The target was a lipocalin/cytosolic fatty-acid binding domain-containing protein from Dikarya. Its binding site ran from loops near the N-terminus, across neighbouring loops and strands, to a helix near the C-terminus.

Target sequence: MRPSLATFLLSGVLASSAVPSTWDGECFYPAADIGFELDSYLGRWYQVAGTIAPFTAGCKCIFAEYQLNDNGTVQVNNTCEAQGAPVNILGSAAPAHPSYGAAGVFRVQFPGQPGPSCHGPNYIVQDYTGDVAIVQSNNFSTLFVLSREQRPPAAVLDAWIERAGLLGSDLKQVVKTDQEGCAFT

The starting design, an 88-residue minibinder: RPKKKMEKILRKLRRMMKGMRKHPNEEDEDTMEEMEELFEEMESLVNSLGDSDSDDDEEIEEKFQELMRKFMEKKQKFTRRYRDEYKQ

In silico complex, binder last:
Amino acid sequence: MRPSLATFLLSGVLASSAVPSTWDGECFYPAADIGFELDSYLGRWYQVAGTIAPFTAGCKCIFAEYQLNDNGTVQVNNTCEAQGAPVNILGSAAPAHPSYGAAGVFRVQFPGQPGPSCHGPNYIVQDYTGDVAIVQSNNFSTLFVLSREQRPPAAVLDAWIERAGLLGSDLKQVVKTDQEGCAFT
Amino acid sequence: RPKKKMEKILRKLRRMMKGMRKHPNEEDEDTMEEMEELFEEMESLVNSLGDSDSDDDEEIEEKFQELMRKFMEKKQKFTRRYRDEYKQ
């Protein structure tokens, strides 16, 4: 996709660079929360709801741990309890190109898994309060509702799930994560 | 096959707008009306894509991108309001 001379107005608007790109001719990218700050996002997050991913199918007690690497990428360590035993997968997150958003947009990759099929971010923090994060993928394909608190009150969790629907998720695909009786968290 | 991809995204955006209507208020109604107008314009552009003049397809895709950007700006105003209420 390249701008033409006949689209100077569009090029001028894009040159302001305050507006993130949300459609690249192939994929759609929800906009990230402009209030996202990486330093405050690091550490442990419990998944309290989301879509079922292949790695986490059949898992309970799902959580993620994010650490900043020396090279500016983020180590991603996703852990869950499967059939009574802990399992984890290590990956990395790199900031996506700034045209997709100034902050809160990443490309997450795990060894041994197919890479993202889209050119832009596959990890987009759509809403971030410091205690809860709504994380969306391109094309609304996957959702994580992450919480600093492992077992938030049910009414609070329901409100967060409803918010994910407002942000574009198909709630028929969203399940609450089992965070009870966790042996390794 | 950009038409089919755009149609898929528009279906998801329609689902999102349906969810947003569950929480109306006076400011939200104006935002929802603006978003609906932008959505209908995007639908019209997608319906014209690939049916006739291929020279117009690039301009249609560029206009679609602009409309989507405006749509998402309106959506961000809406979702920011709900985040503030949620933080109580």

The binder's first and third helices faced the site, reaching from target W23 and F28 to target W160, R163 and L166. All structures and outcomes were computed, so the effects on binding are predictions that no experiment has tested. Each variant was made from the incumbent, the best binder up to that point.

The first variant combined E to W at position 62, Q to I at 65 and F to E at 78, and the modelled interface deteriorated. E62 had lacked a steady partner, but Q65 had hydrogen-bonded to the backbone of target W23, and F78 had rested against target L166. Isoleucine has no polar group and glutamate suits a leucine surface poorly, so either may have hurt, although the variant could not be placed reliably.

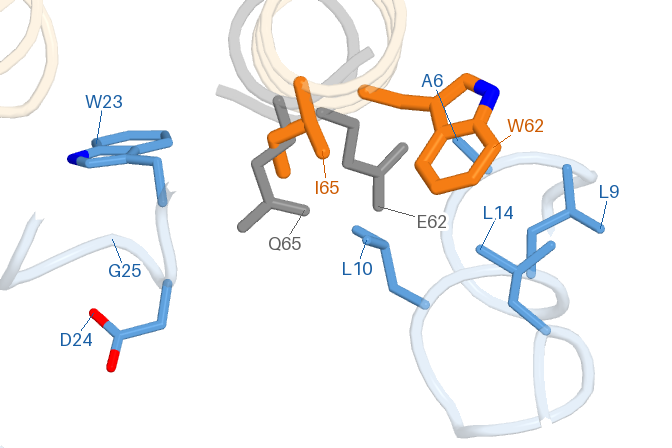
Q to I at 65 and E to W at 62 near target W23, D24 and G25, with old side chains gray, new ones orange and target residues blue. Each close-up shows one of several predicted models, with close polar atoms joined by dashes; the text counts only contacts that most of the models share.

With E to F at position 73, R to V at 83 and K to R at 87, the modelled interface also deteriorated. No dependable pose emerged, but valine could not have kept the salt bridges from R83 to target D33 and D127, a plausible cost.

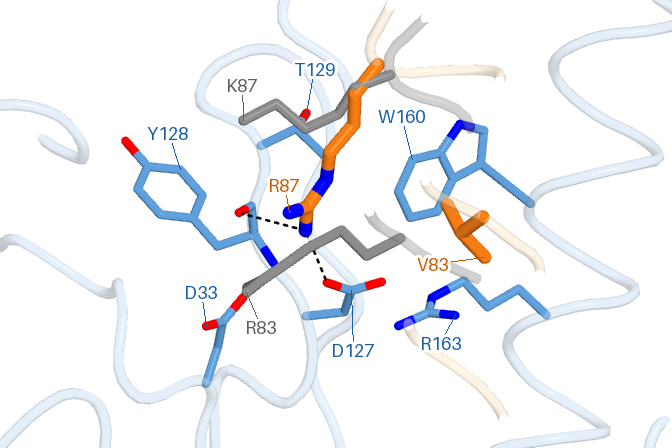
R to V at 83 and K to R at 87 near target D33, D127 and T129.

Y to W at position 82 left the modelled interface about level. The tyrosine had lain against target L166, and the variant's placement was too uncertain to show what the larger ring did.

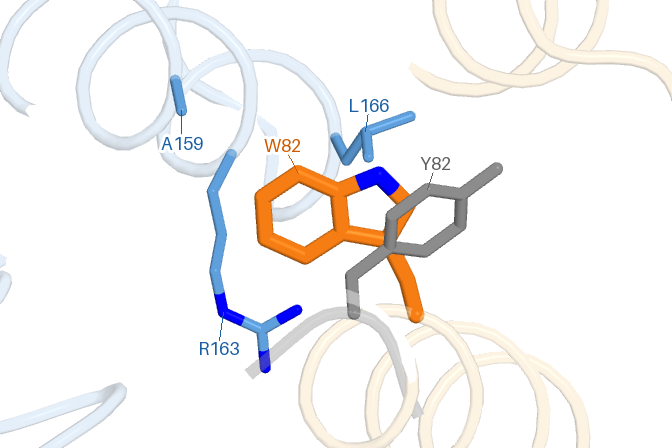
Y to W at 82 beside target A159, R163 and L166.

Changing M to T at position 20 made little difference to the modelled interface. The shorter threonine only grazed target L166, where methionine had packed, and some contacts elsewhere on the first helix disappeared. That packing appeared dispensable.

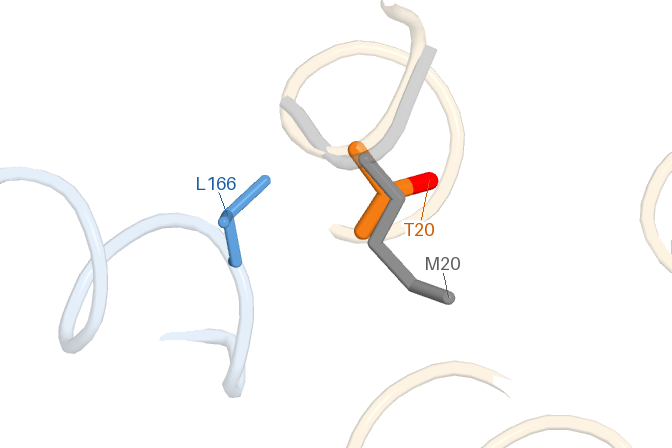
M to T at 20 beside target L166.

E to L at position 62, R to Y at 83 and Y to W at 86 together made the modelled interface deteriorate. The variant removed the positive charge facing target D33 and D127 and enlarged the ring that had met target A159 and W160. Without a trustworthy pose, neither could be singled out.

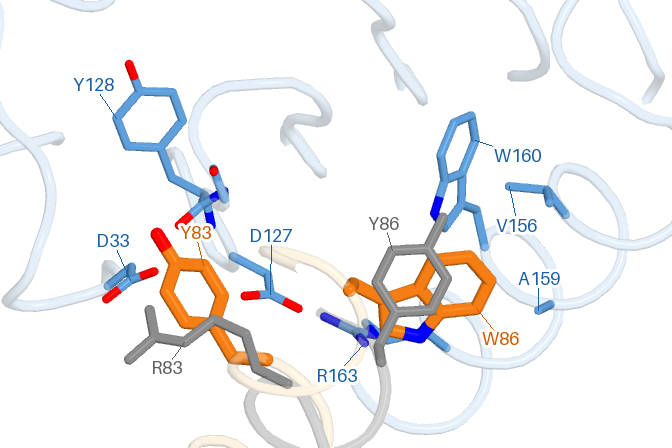
R to Y at 83 and Y to W at 86, laid onto the earlier design's pose, near target D33, D127 and W160.

R to K at position 83, on its own, improved the modelled interface, and this variant replaced the starting design as the incumbent. Lysine kept the salt bridges to target D33 and D127 and the packing against target R163, while adding a hydrogen bond to the backbone of target Y128. Its compact charged tip probably fitted this acidic spot better than arginine's broad one.

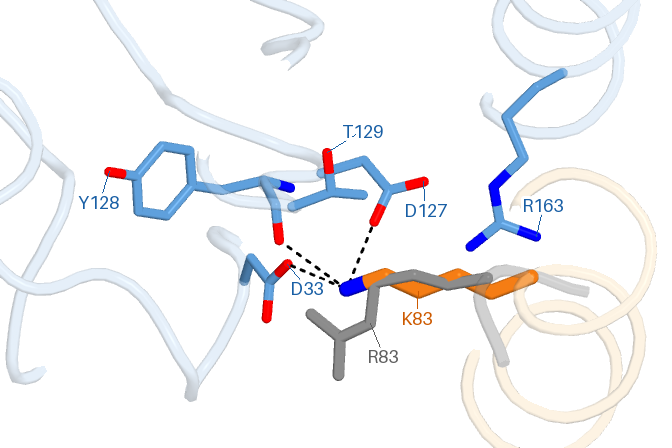
R to K at 83 among target D33, D127, Y128 and R163.

After K to D at position 5, G to D at 19 and F to Y at 64, the modelled interface deteriorated sharply. K5 had formed a salt bridge with target E26, so aspartate may have turned attraction into repulsion. The other changes added polarity where the binder had approached target L166 and W23, and the uncertain pose left the cause unresolved.

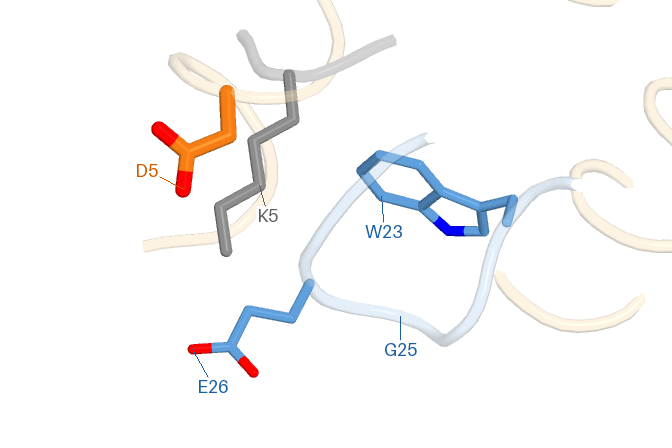
K to D at 5 near target W23, G25 and E26.

The next variant carried M to F at position 68, Y to V at 86 and K to F at 87; its modelled interface deteriorated. M68 had touched target F28, while Y86 had lain along target A159, E162 and R163. A rigid ring at 68 or lost reach at 86 might have been responsible, but there was no reliable placement to check.

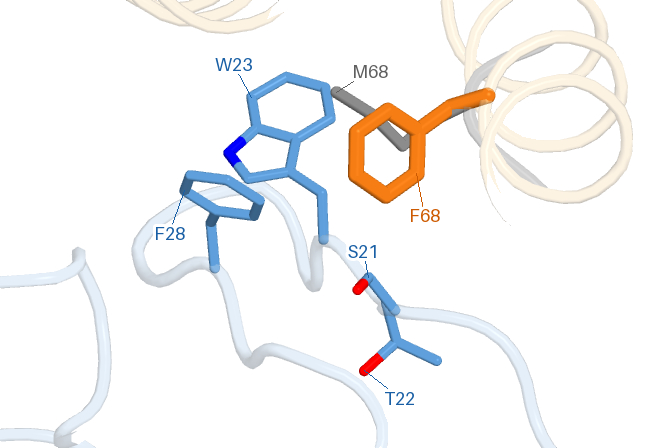
M to F at 68 near target W23 and F28.

E to K at position 61, K to H at 75 and Y to F at 86 improved the modelled interface greatly, and all were carried forward. K61 reached target W23, whereas glutamate had made no steady contact. H75 stayed against target L167, with its hydrogen bond moving from that residue's backbone to that of target L166. F86 gave up tyrosine's hydrogen bond to target E162, but packed against target W160 and bonded to it through the binder backbone. Lysine and phenylalanine both suit tryptophan surfaces, though no change was tested alone.

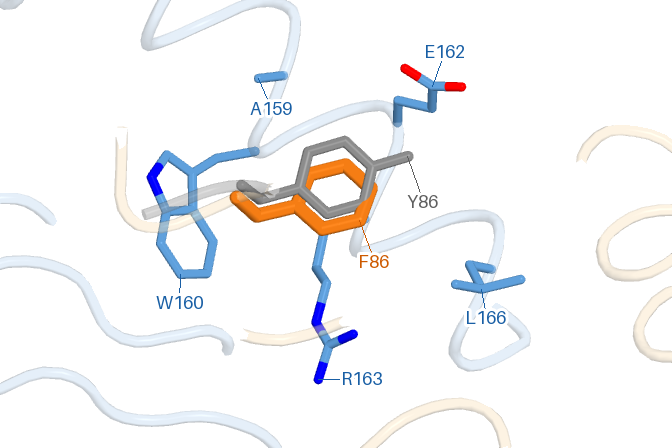
Y to F at 86 beside target A159, W160, E162 and R163.

With R to I at position 15, the modelled interface deteriorated. Isoleucine still touched target D170 and lay against target G168, but could not supply arginine's hydrogen bond to the G168 backbone. Binder K12 also lost contact with target N139. Nonpolar packing seemed a poor substitute at this polar loop.

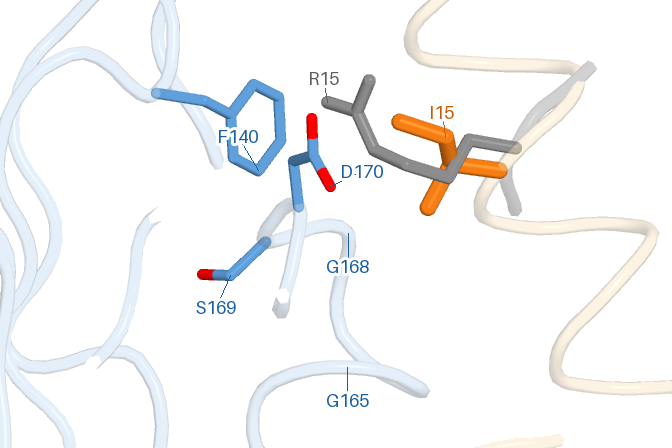
R to I at 15 near target G168, S169 and D170.

K to Y at position 87 improved the modelled interface and gave a new incumbent. Lysine, in the binder's terminal loop, had merely brushed target T129 and W160. Tyrosine packed against both, as well as target D127, V132 and R163, and hydrogen-bonded to D127. A ring with a polar tip apparently suited this mixed surface enough to outweigh the loss of binder K83's salt bridge to D127. Meanwhile, binder F86 traded packing against target A159 and W160 for L166.

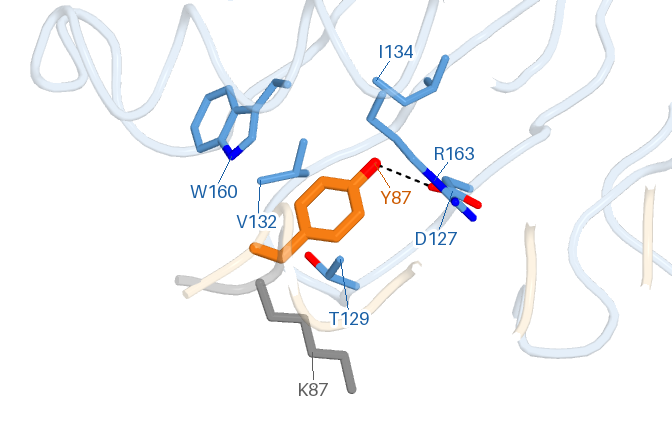
K to Y at 87 among target D127, T129, V132, W160 and R163.

I to A at position 9 left the modelled interface essentially unchanged. Alanine no longer reached target F28, but binder K12 and L13 moved against that ring, perhaps compensating.

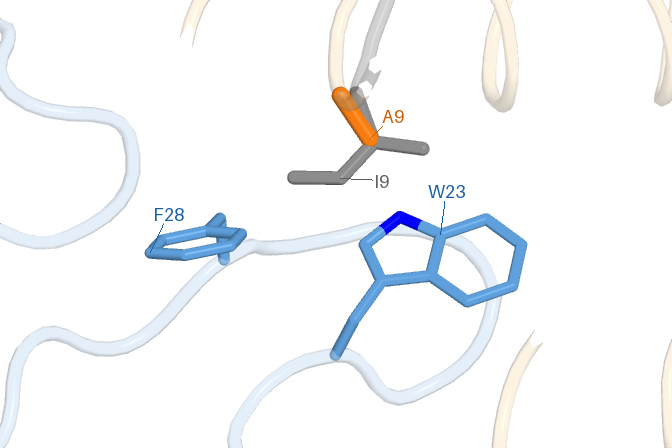
I to A at 9 near target W23 and F28.

With K to N at position 61, Q to E at 65 and Q to N at 76, the modelled interface held steady. Position 65 lost its hydrogen bond to the backbone of target W23, while N61 gained one to the same residue, possibly an even trade. Position 76 remained peripheral.

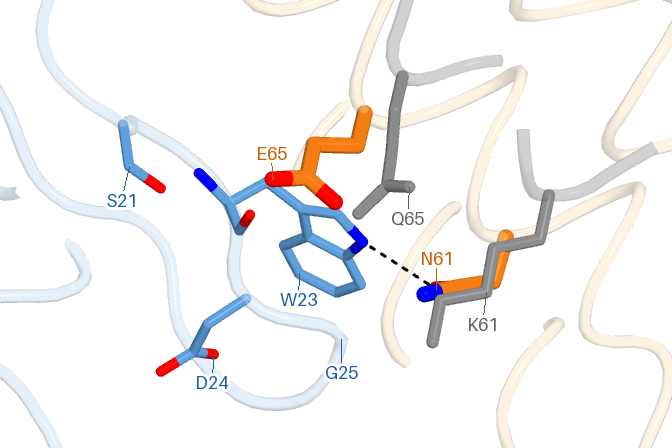
Q to E at 65 and K to N at 61 near target W23, D24 and G25.

Y to S at position 82 had no clear effect on the modelled interface. In this incumbent the tyrosine only skimmed target R163, and serine hydrogen-bonded to it. Together with the earlier tryptophan, this suggested that size mattered little here.

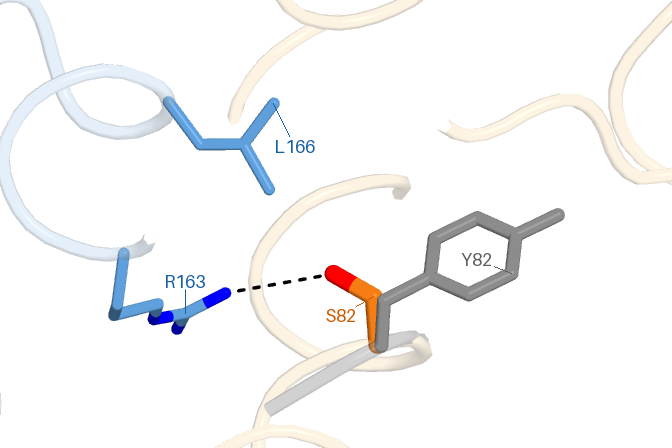
Y to S at 82 beside target R163 and L166.

Q to N at position 76, F to I at 78 and F to D at 86 caused a large deterioration of the modelled interface. F78 had covered target L166, and F86 had lain across target E162, R163 and L166. Neither replacement held a steady contact, and binder Y87 lost touch with target V132. Since N76 had appeared in a neutral variant, losing one or both rings was the likelier cause.

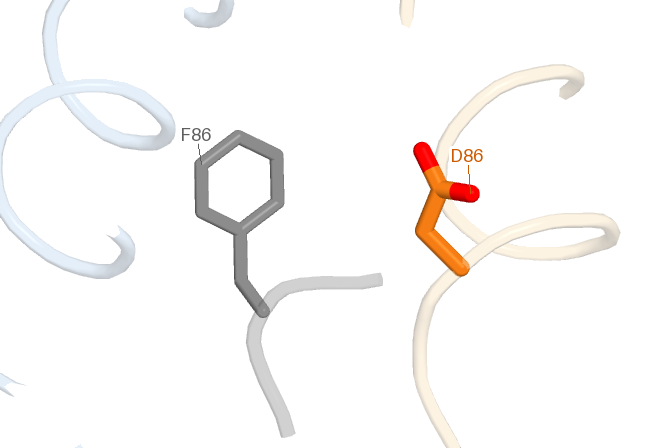
F to D at 86, with the old binder laid onto the new pose and no target residue close enough to draw.

Combining K to E at position 4, K to R at 5 and Q to K at 65 kept the modelled interface much as it was. Position 4 stayed clear of the target. R5 replaced the salt bridge to target E26 with packing and a hydrogen bond to the backbone of target G25. K65 touched target W23 and D24 without glutamine's hydrogen bond, so this loop seemed to accept several polar arrangements.

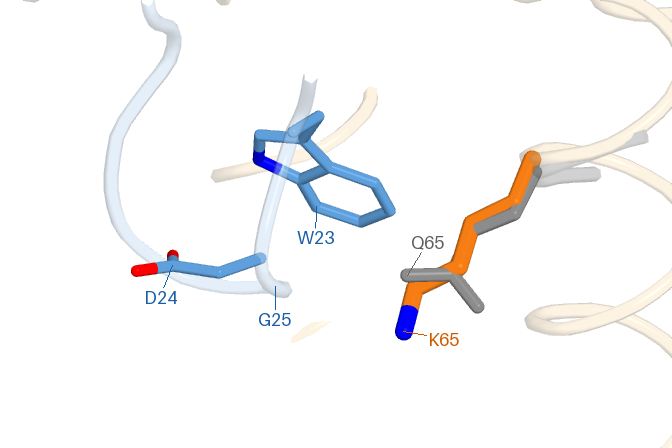
Q to K at 65 near target W23, D24 and G25.

With R to H at position 15, E to V at 73 and Y to R at 87, the modelled interface deteriorated markedly. Of tyrosine's partners, R87 retained only target T129. That loss probably contributed, given tyrosine's effect alone, but H15 also lost arginine's contact with target D170, and position 73 shifted from target P20 to V19.

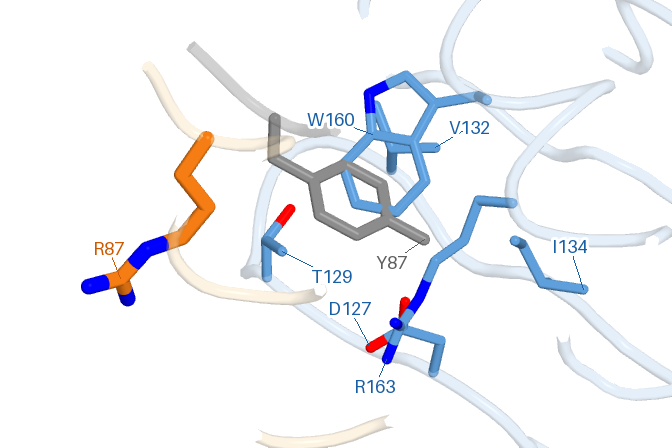
Y to R at 87 among target D127, T129, V132 and W160.

The best design overall was therefore the one that introduced Y87, already carrying K61, H75, K83 and F86. Its modelled interface was greatly improved over the start and was predicted with confidence.

Its sequence: RPKKKMEKILRKLRRMMKGMRKHPNEEDEDTMEEMEELFEEMESLVNSLGDSDSDDDEEIKEKFQELMRKFMEKHQKFTRRYKDEFYQ

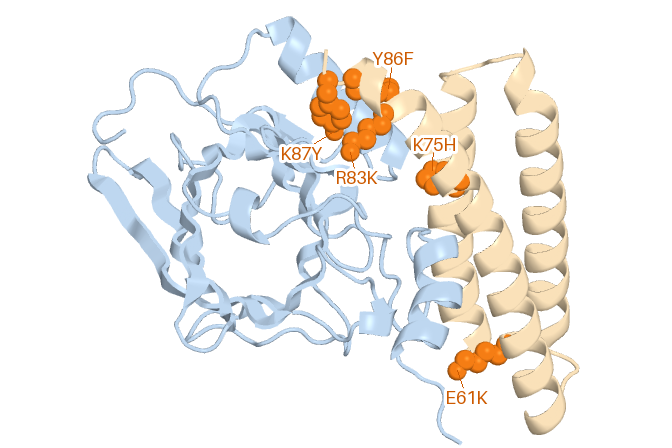
The final complex, with the target pale blue, the binder pale orange and side chains that differ from the start as orange spheres.

For this target, the predictions favored a binder anchored by the end of its third helix and the adjoining loop. The clearest preferences were lysine at 83 facing target D33 and Y128, tyrosine at 87 spanning target D127, V132 and W160, and, on the first helix, arginine at 15 beside target G168 and D170. Combined changes gave less direct support for phenylalanines at 78 and 86 against the target helix, histidine at 75, and a positive charge at 5 near target E26. Binder M6, F64, M68 and M72 supplied nonpolar cover for target W23 and F28, while positions 9, 20 and 82 tolerated smaller residues, and 61 and 65 accepted other polar ones. The predictions argued against isoleucine at 15, and against combinations that removed the charge at 83, put acids at 5, 78 or 86, or exchanged the tyrosine at 87 for a flexible basic side chain.